Client: How does a binder grip a site made largely of strands, where greasy side chains lie among acidic and amide groups that need partners once water is displaced? My target is a DUF1934 domain-containing protein from Negativicoccus succinicivorans, and my binder is a nanobody.

Target sequence: MKAVIITVNTLQRDENGQEESIELTTKGTYEKQGDVQILCYDESSLTGLTGTRTTLKLFPHSLVLMRDGKITQQQEFLPGTSQKSLYETPFGNVTLTMYTHELTHTLTNGEGEIELRYDVALEGVHANYNELIIRSREDGTN

Starting nanobody: QVQLQESGGGLVQAGGSLRLSCAASGSVPKNSVMGWYRQAPGKQREFVAISKSSIIYNAGSVKGRFTISRDNAKNTVYLQMNSLEPEDTAVYYCNVFQNFLLYWGQGTQVTVSA

Modelled complex:
Amino acid sequence: MKAVIITVNTLQRDENGQEESIELTTKGTYEKQGDVQILCYDESSLTGLTGTRTTLKLFPHSLVLMRDGKITQQQEFLPGTSQKSLYETPFGNVTLTMYTHELTHTLTNGEGEIELRYDVALEGVHANYNELIIRSREDGTN
Amino acid sequence: QVQLQESGGGLVQAGGSLRLSCAASGSVPKNSVMGWYRQAPGKQREFVAISKSSIIYNAGSVKGRFTISRDNAKNTVYLQMNSLEPEDTAVYYCNVFQNFLLYWGQGTQVTVSA
């Protein structure tokens, strides 16, 4: 397990082209198990998910996002497909559907970038288009 | 932050009607997804209806009986419930999905007597 600095940039675009973005920089961990690269970090108030830990499992051709804590979620992103997940909160659960347009990545030994473009729907109703860029670098020490 | 307040619940006889309201405080964009869910005793919370702009989706179990509408000037979503059945008895919750977050109201009780 390697200490890393993770920068997560999210961009959300509505049907009118209006964009909102959030950037989070945080400490996290990197691990590789076979061909699967794993990034793990804690969410913060910037994302509204304080108390939730996010795990990203990067496979050669897909990405699995898992959240555990204040919410529980497991979401697969496989380019060209729609995948459902259950978004679990203390107050109730909803069904999300993600259509993945593109997944590209250059992550090696905990350093590099993951880029994901997808649409999200809640109970079959389109909510927004999203871009997710995750950058990771080794947490340096002197 | 978004806060939601439901109102309009109560006791009604089967075949009757109720209109629920859900007022949102804070900034809620017109393109946010707002909707209604319900939870009967001993059951999981289930989807009832969802609205984004002019697009409306209803759960099959309430299709044709319930109508969702939205007043963006008042940041309020409504649920018109007609031809109510005892099986519609539940706590009704509104929600909004915005900025990767799901906000819930506290709920309003609807009780349909035979």

Consultant: It has to match both kinds of surface at once. All structures and outcomes here are computed predictions, untested by experiment. Numbering runs sequentially along each chain rather than following an antibody scheme. Each trial changes the running best, initially your starting design.

Client: Take N31T in the binder's CDR1 loop with F100Y in CDR3. True or false: this variant and the running best bind about equally?

Consultant: False; it is predicted to bind worse. T31 keeps the hydrogen bond N31 makes to target D14. The ring at 100, now bearing a hydroxyl, leaves target Q12 and N130 for T47 and L49. That shift may be the cost, but neither change is tested alone.

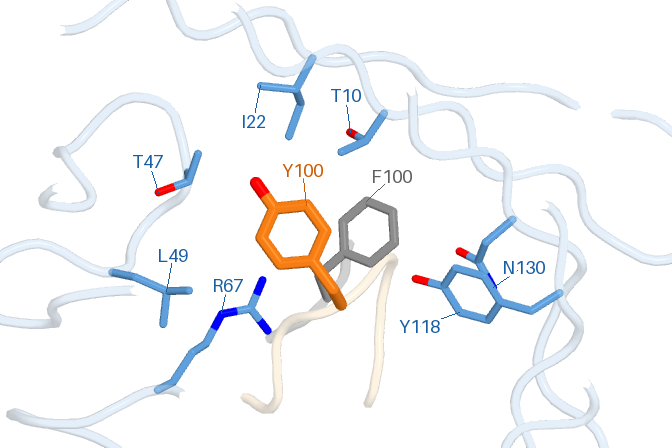
F100Y near target T47, L49 and N130, with the old side chain gray, the new one orange and target residues blue. Each close-up shows one of several predicted models, with close polar atoms joined by dashes; only those that persist from model to model count as bonds in the text.

Client: Do N31D and F100W improve complementarity?

Consultant: No, predicted binding worsens, and no reliable pose emerges. D31 would bring a negative charge near target D14, while W100 adds bulk where F100 meets Q12 and N130. Either could be unwelcome.

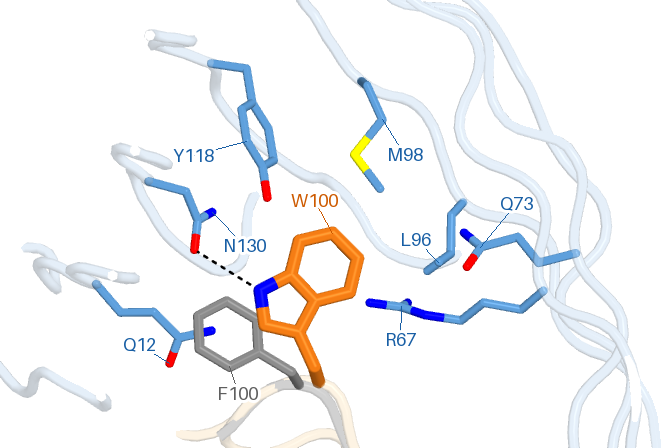
F100W with target Q12, Y118 and N130.

Client: How would you characterise L102W, in CDR3?

Consultant: Impaired binding, as modelled. Tryptophan keeps leucine's contacts with target Y87 and V94 and reaches L122. Elsewhere, binder Y37 loses target V94, F97 loses A127, and F100 trades N130 for E20 and I22. I infer that the large ring unsettles its neighbours.

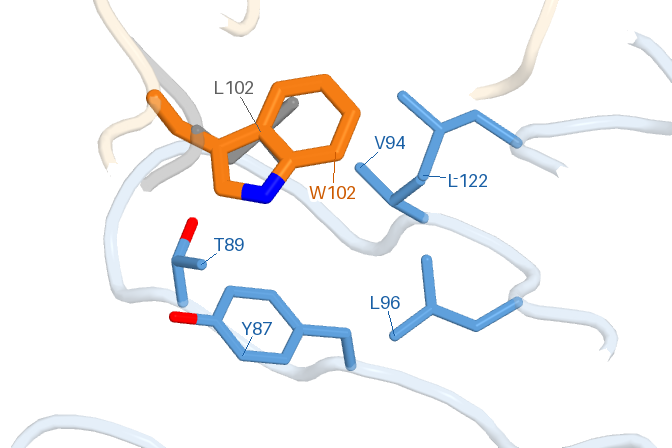
L102W with target Y87, V94 and L122.

Client: Would N31S with Y57F, in CDR2, make the binder better?

Consultant: Probably not; the prediction looks worse. Serine shortens the side chain bonded to target D14, and phenylalanine removes the hydroxyl from a ring resting on target V125. With the pose uncertain, I cannot say which matters.

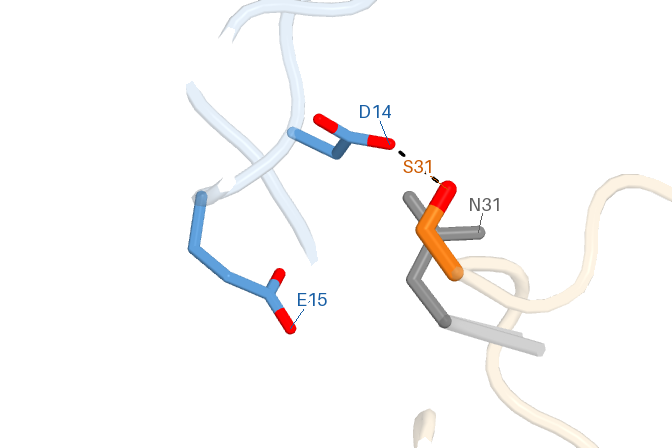
N31S with target D14 and E15.

Client: Following K52M and Y57F, both in CDR2, how does the binder compare with the running best?

Consultant: It is expected to bind far worse, and has no dependable pose. Binder K52 forms a salt bridge with target E15 and hydrogen bonds to the backbone of H126 and A127. Methionine has similar reach but replaces neither interaction, a plausible cause, although Y57F may contribute.

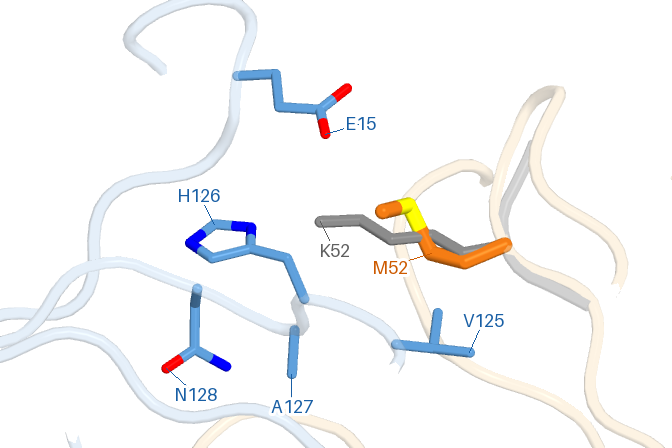
K52M, laid onto the earlier design's pose, with target E15, H126 and A127.

Client: True or false: K52L with N99Y, in CDR3, binds about as well as the running best?

Consultant: False; predicted binding is far worse, again without a trustworthy pose. Leucine cannot donate a side-chain hydrogen bond to the target backbone, and tyrosine replaces a small amide bonded to target E20. Both nonpolar replacements at 52 suggest a need for polarity, but each has a companion change.

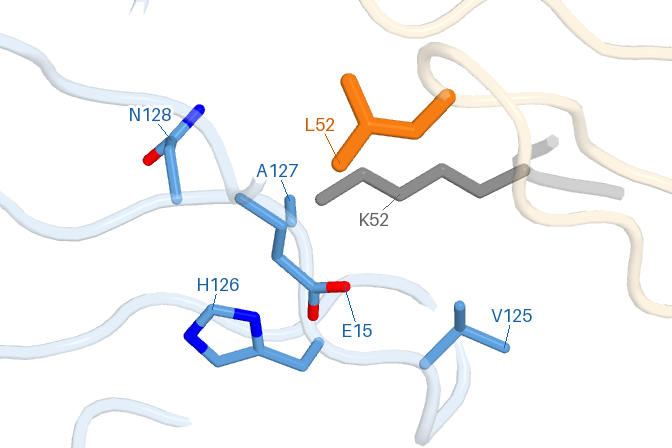
K52L with target E15, H126 and A127.

Client: Does L102V improve complementarity?

Consultant: No, computed binding is essentially unchanged. Valine touches target Y87 and V94 just as leucine does, so the extra carbon seems dispensable. The starting design remains the running best.

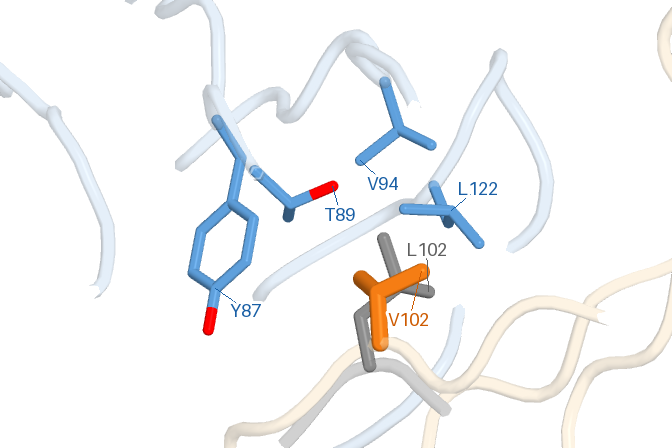
L102V with target Y87 and V94.

Client: Characterise F97L with L101H, both in CDR3.

Consultant: Impaired binding is predicted, with no convincing pose. F97 covers target L122 and A127, and L101 lies against G48 and L49. Shrinking the first and making the second more polar could each weaken hydrophobic packing.

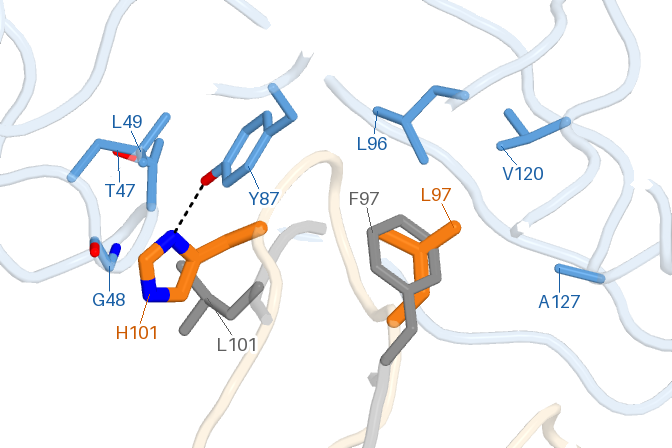
F97L and L101H with target G48, L49 and A127.

Client: Would I50L in CDR2, with L101F, make it better?

Consultant: Probably not; it looks worse in the prediction, and the pose is unresolved. Binder I50 fits against target L122, E123 and V125, and L101 against G48 and L49. Both replacements stay hydrophobic, so altered branching or bulk may be responsible.

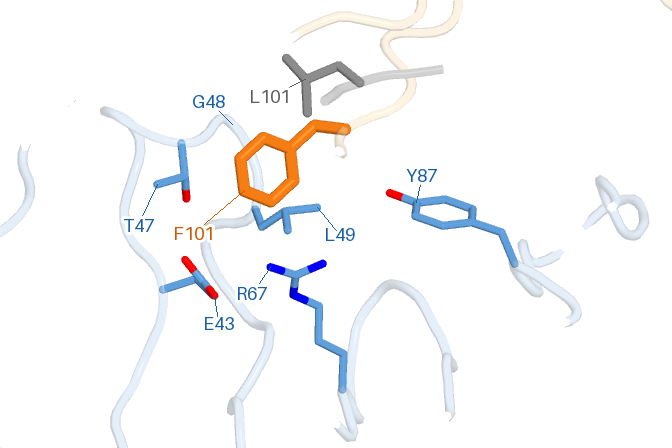
L101F with target G48, L49 and Y87.

Client: Following F100N and L102V, how does it compare?

Consultant: It is predicted to bind better and becomes the running best. Where F100 only leans on target Q12 and N130, N100 hydrogen bonds to N130. V102 retains its packing and adds a backbone hydrogen bond to target Y87, while binder F97 gains V120. Since L102V alone is neutral, the amide meeting a polar patch probably drives the gain, perhaps helped by valine.

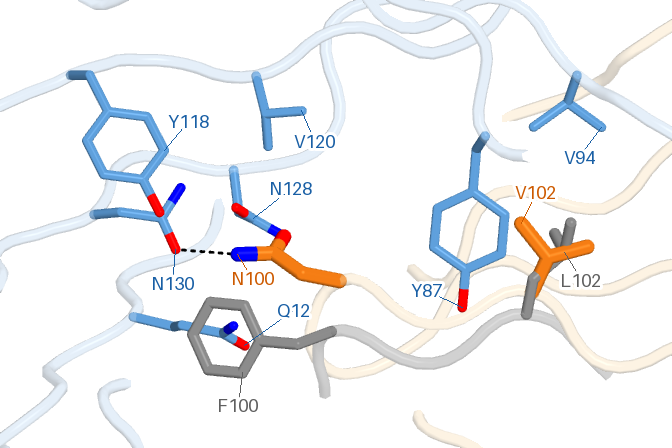
F100N and L102V with target Y87, V94 and N130.

Client: True or false: L101W leaves binding about equal?

Consultant: False; modelled binding is far worse. Tryptophan keeps target L49 but leaves G48 and reaches K70, I71 and Y87. Glycine lets a neighbour approach closely, and the broad ring seemingly cannot use leucine's niche there. Touching more residues need not mean fitting better.

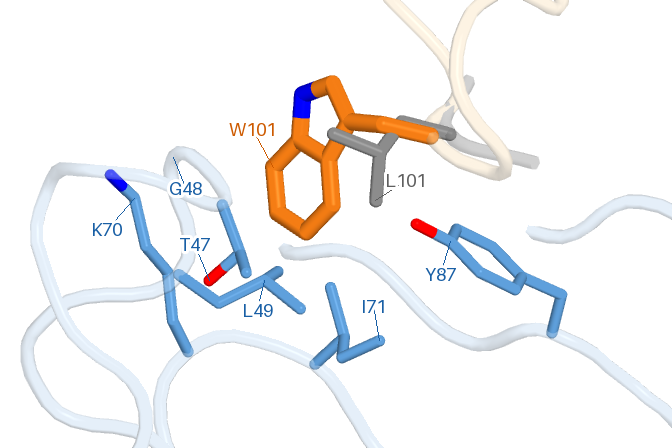
L101W with target G48, L49, K70, I71 and Y87.

Client: Does L101P improve complementarity?

Consultant: No, predicted binding worsens. Proline keeps target G48 but loses L49. Binder N100 and V102 also lose their hydrogen bonds to target N130 and Y87, while K52 trades contact with V125 for a bond to H126. Proline's constrained backbone may distort CDR3 on either side.

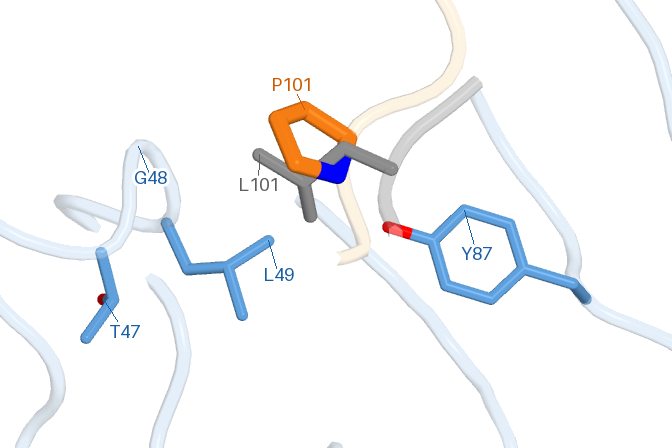
L101P with target G48 and L49.

Client: Characterise Y57N.

Consultant: Improved binding, by prediction, so it is carried forward alongside N100 and V102. The tyrosine rests on target V125, whereas asparagine hydrogen bonds to the backbone of E123. Binder I55 now touches V125, so the design appears to gain a polar link while keeping that valine covered.

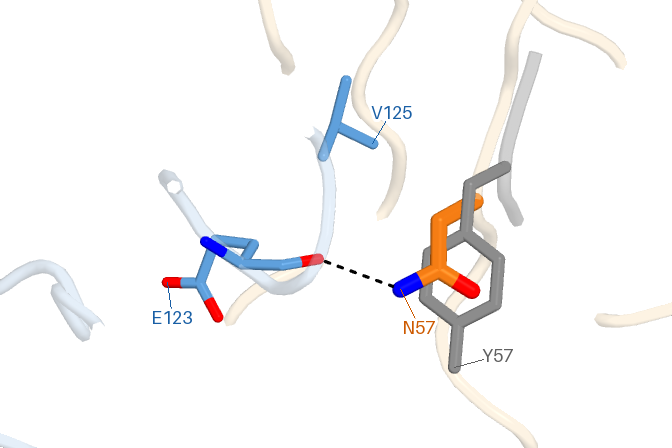
Y57N with target E123 and V125.

Client: Would L101P with V102I make the binder better?

Consultant: Probably not; the computed result is worse. P101 again loses target L49, and I102 touches Y87 and V94 without the backbone bond to Y87. Binder N100 picks up L49 and Q98 bonds to N128, but K52 loses its bond to the H126 backbone. Proline is already unfavourable alone, so isoleucine's effect is unclear.

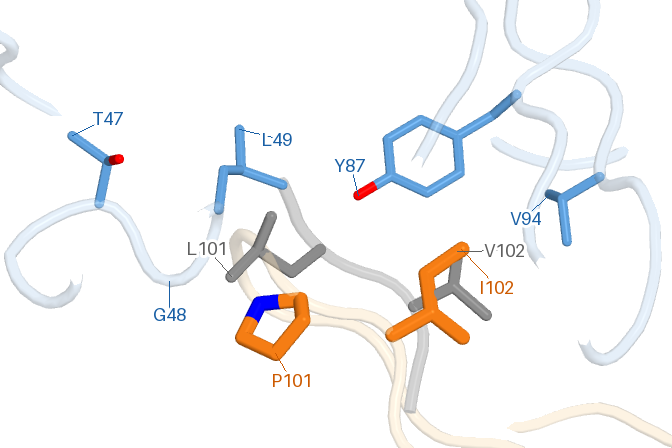
L101P and V102I with target G48, L49, Y87 and V94.

Client: Following I50M and N100S, how does it compare?

Consultant: It is expected to bind comparably, and the running best stays. M50 keeps target E123 and V125 but loses L122. S100 hydrogen bonds to Q12 in place of N100's partners, by now N128 and N130, suggesting another small polar residue can serve. Binder V33, K52 and I55 also shed contacts; the contacts do not explain why those losses cost so little.

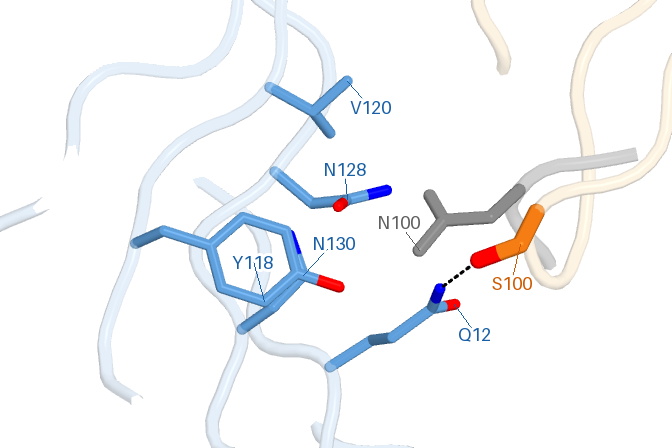
N100S with target Q12, N128 and N130.

Client: True or false: N100S with V102Y binds about as well as the running best?

Consultant: False; it is predicted to bind far worse, with no credible pose. Serine at 100 is tolerated alongside M50, so suspicion falls on tyrosine. Like tryptophan, it may be too large for the spot against target Y87 and V94.

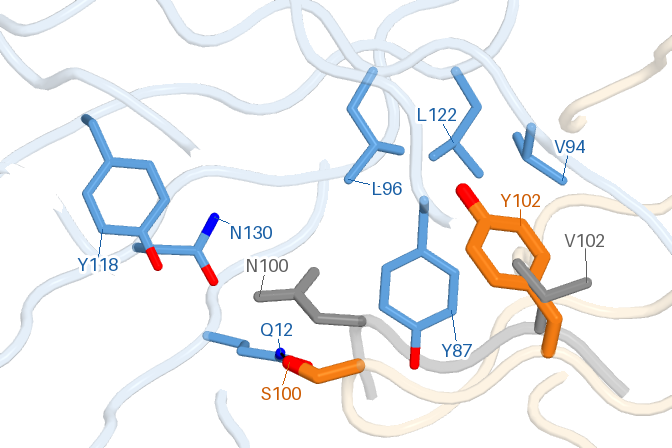
N100S and V102Y with target Q12, Y87, V94 and N130.

Client: Do L101I and V102Y improve complementarity?

Consultant: No, predicted binding worsens greatly, and the binder cannot be placed with confidence. Isoleucine moves the branch point of the side chain facing target G48 and L49. Y102 recurs, which strengthens the case for crowding near Y87 and V94 without clearing I101.

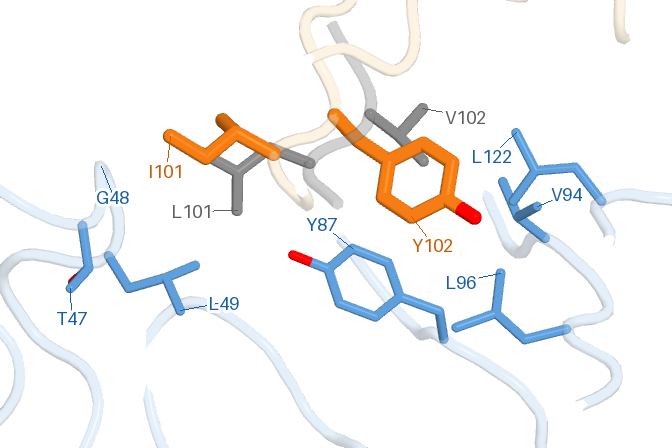
L101I and V102Y with target G48, L49, Y87 and V94.

Client: Characterise K52N with N99K.

Consultant: Improved binding is predicted, making this the running best. N52 gives up the salt bridge to target E15 and the bond to A127, but hydrogen bonds to the H126 backbone and touches V125. N99 by now only grazes target Q12 and E20, whereas K99 forms a salt bridge with E20. Binder R45 and I55 lose contact with G92 and V125, respectively. Neither change is isolated, but position 52 apparently can do without charge when it still donates a hydrogen bond and K99 is present.

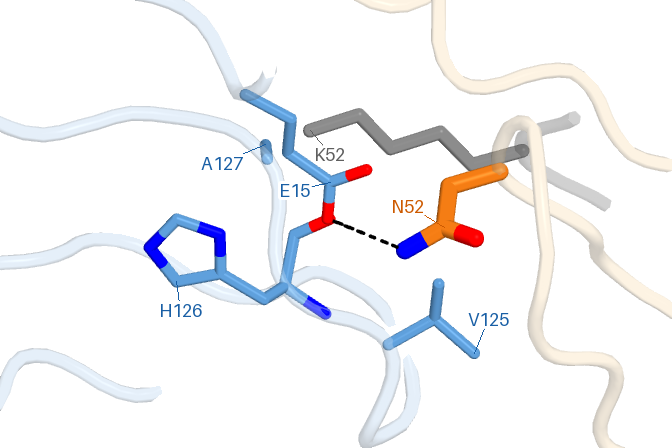
K52N with target E15, V125, H126 and A127.

Client: Which design is best overall?

Consultant: That one, carrying K52N, Y57N, N99K, F100N and L102V. It is predicted to bind far better than the start, with a confidently modelled interface.

Final nanobody: QVQLQESGGGLVQAGGSLRLSCAASGSVPKNSVMGWYRQAPGKQREFVAISNSSIINNAGSVKGRFTISRDNAKNTVYLQMNSLEPEDTAVYYCNVFQKNLVYWGQGTQVTVSA

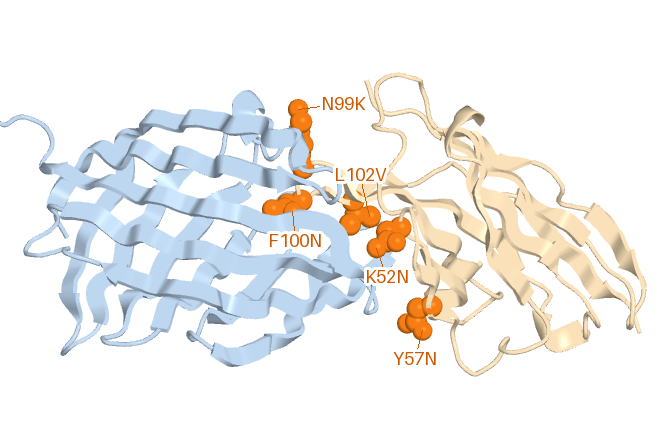
The whole final complex, with the target pale blue, the binder pale orange and side chains that differ from the start as orange spheres.

Client: What does this target want from a binder?

Consultant: The predictions favor a hydrophobic centre with well-placed polar partners around it. Binder V33, I50 and F97 cover target L122 and its neighbours. Framework Y37 and W104 meet target V94 and hydrogen bond to E123 and T89, respectively, while R45 bonds to the F91 backbone and F47 touches E123. Those framework positions and V33 are never varied, so their role is inferred from contacts alone.

In CDR3, they favor leucine at 101 against target G48 and L49, and valine or leucine at 102 against Y87 and V94. Position 100 suits a small polar side chain facing Q12, N128 and N130. Asparagines at 31, 52 and 57 bond to target D14 and the backbones of H126 and E123, and lysine at 99 pairs with E20.

They argue against large rings at 101 and 102, proline at 101 and, less certainly because those changes come in pairs, aromatics at 100 and nonpolar side chains at 52.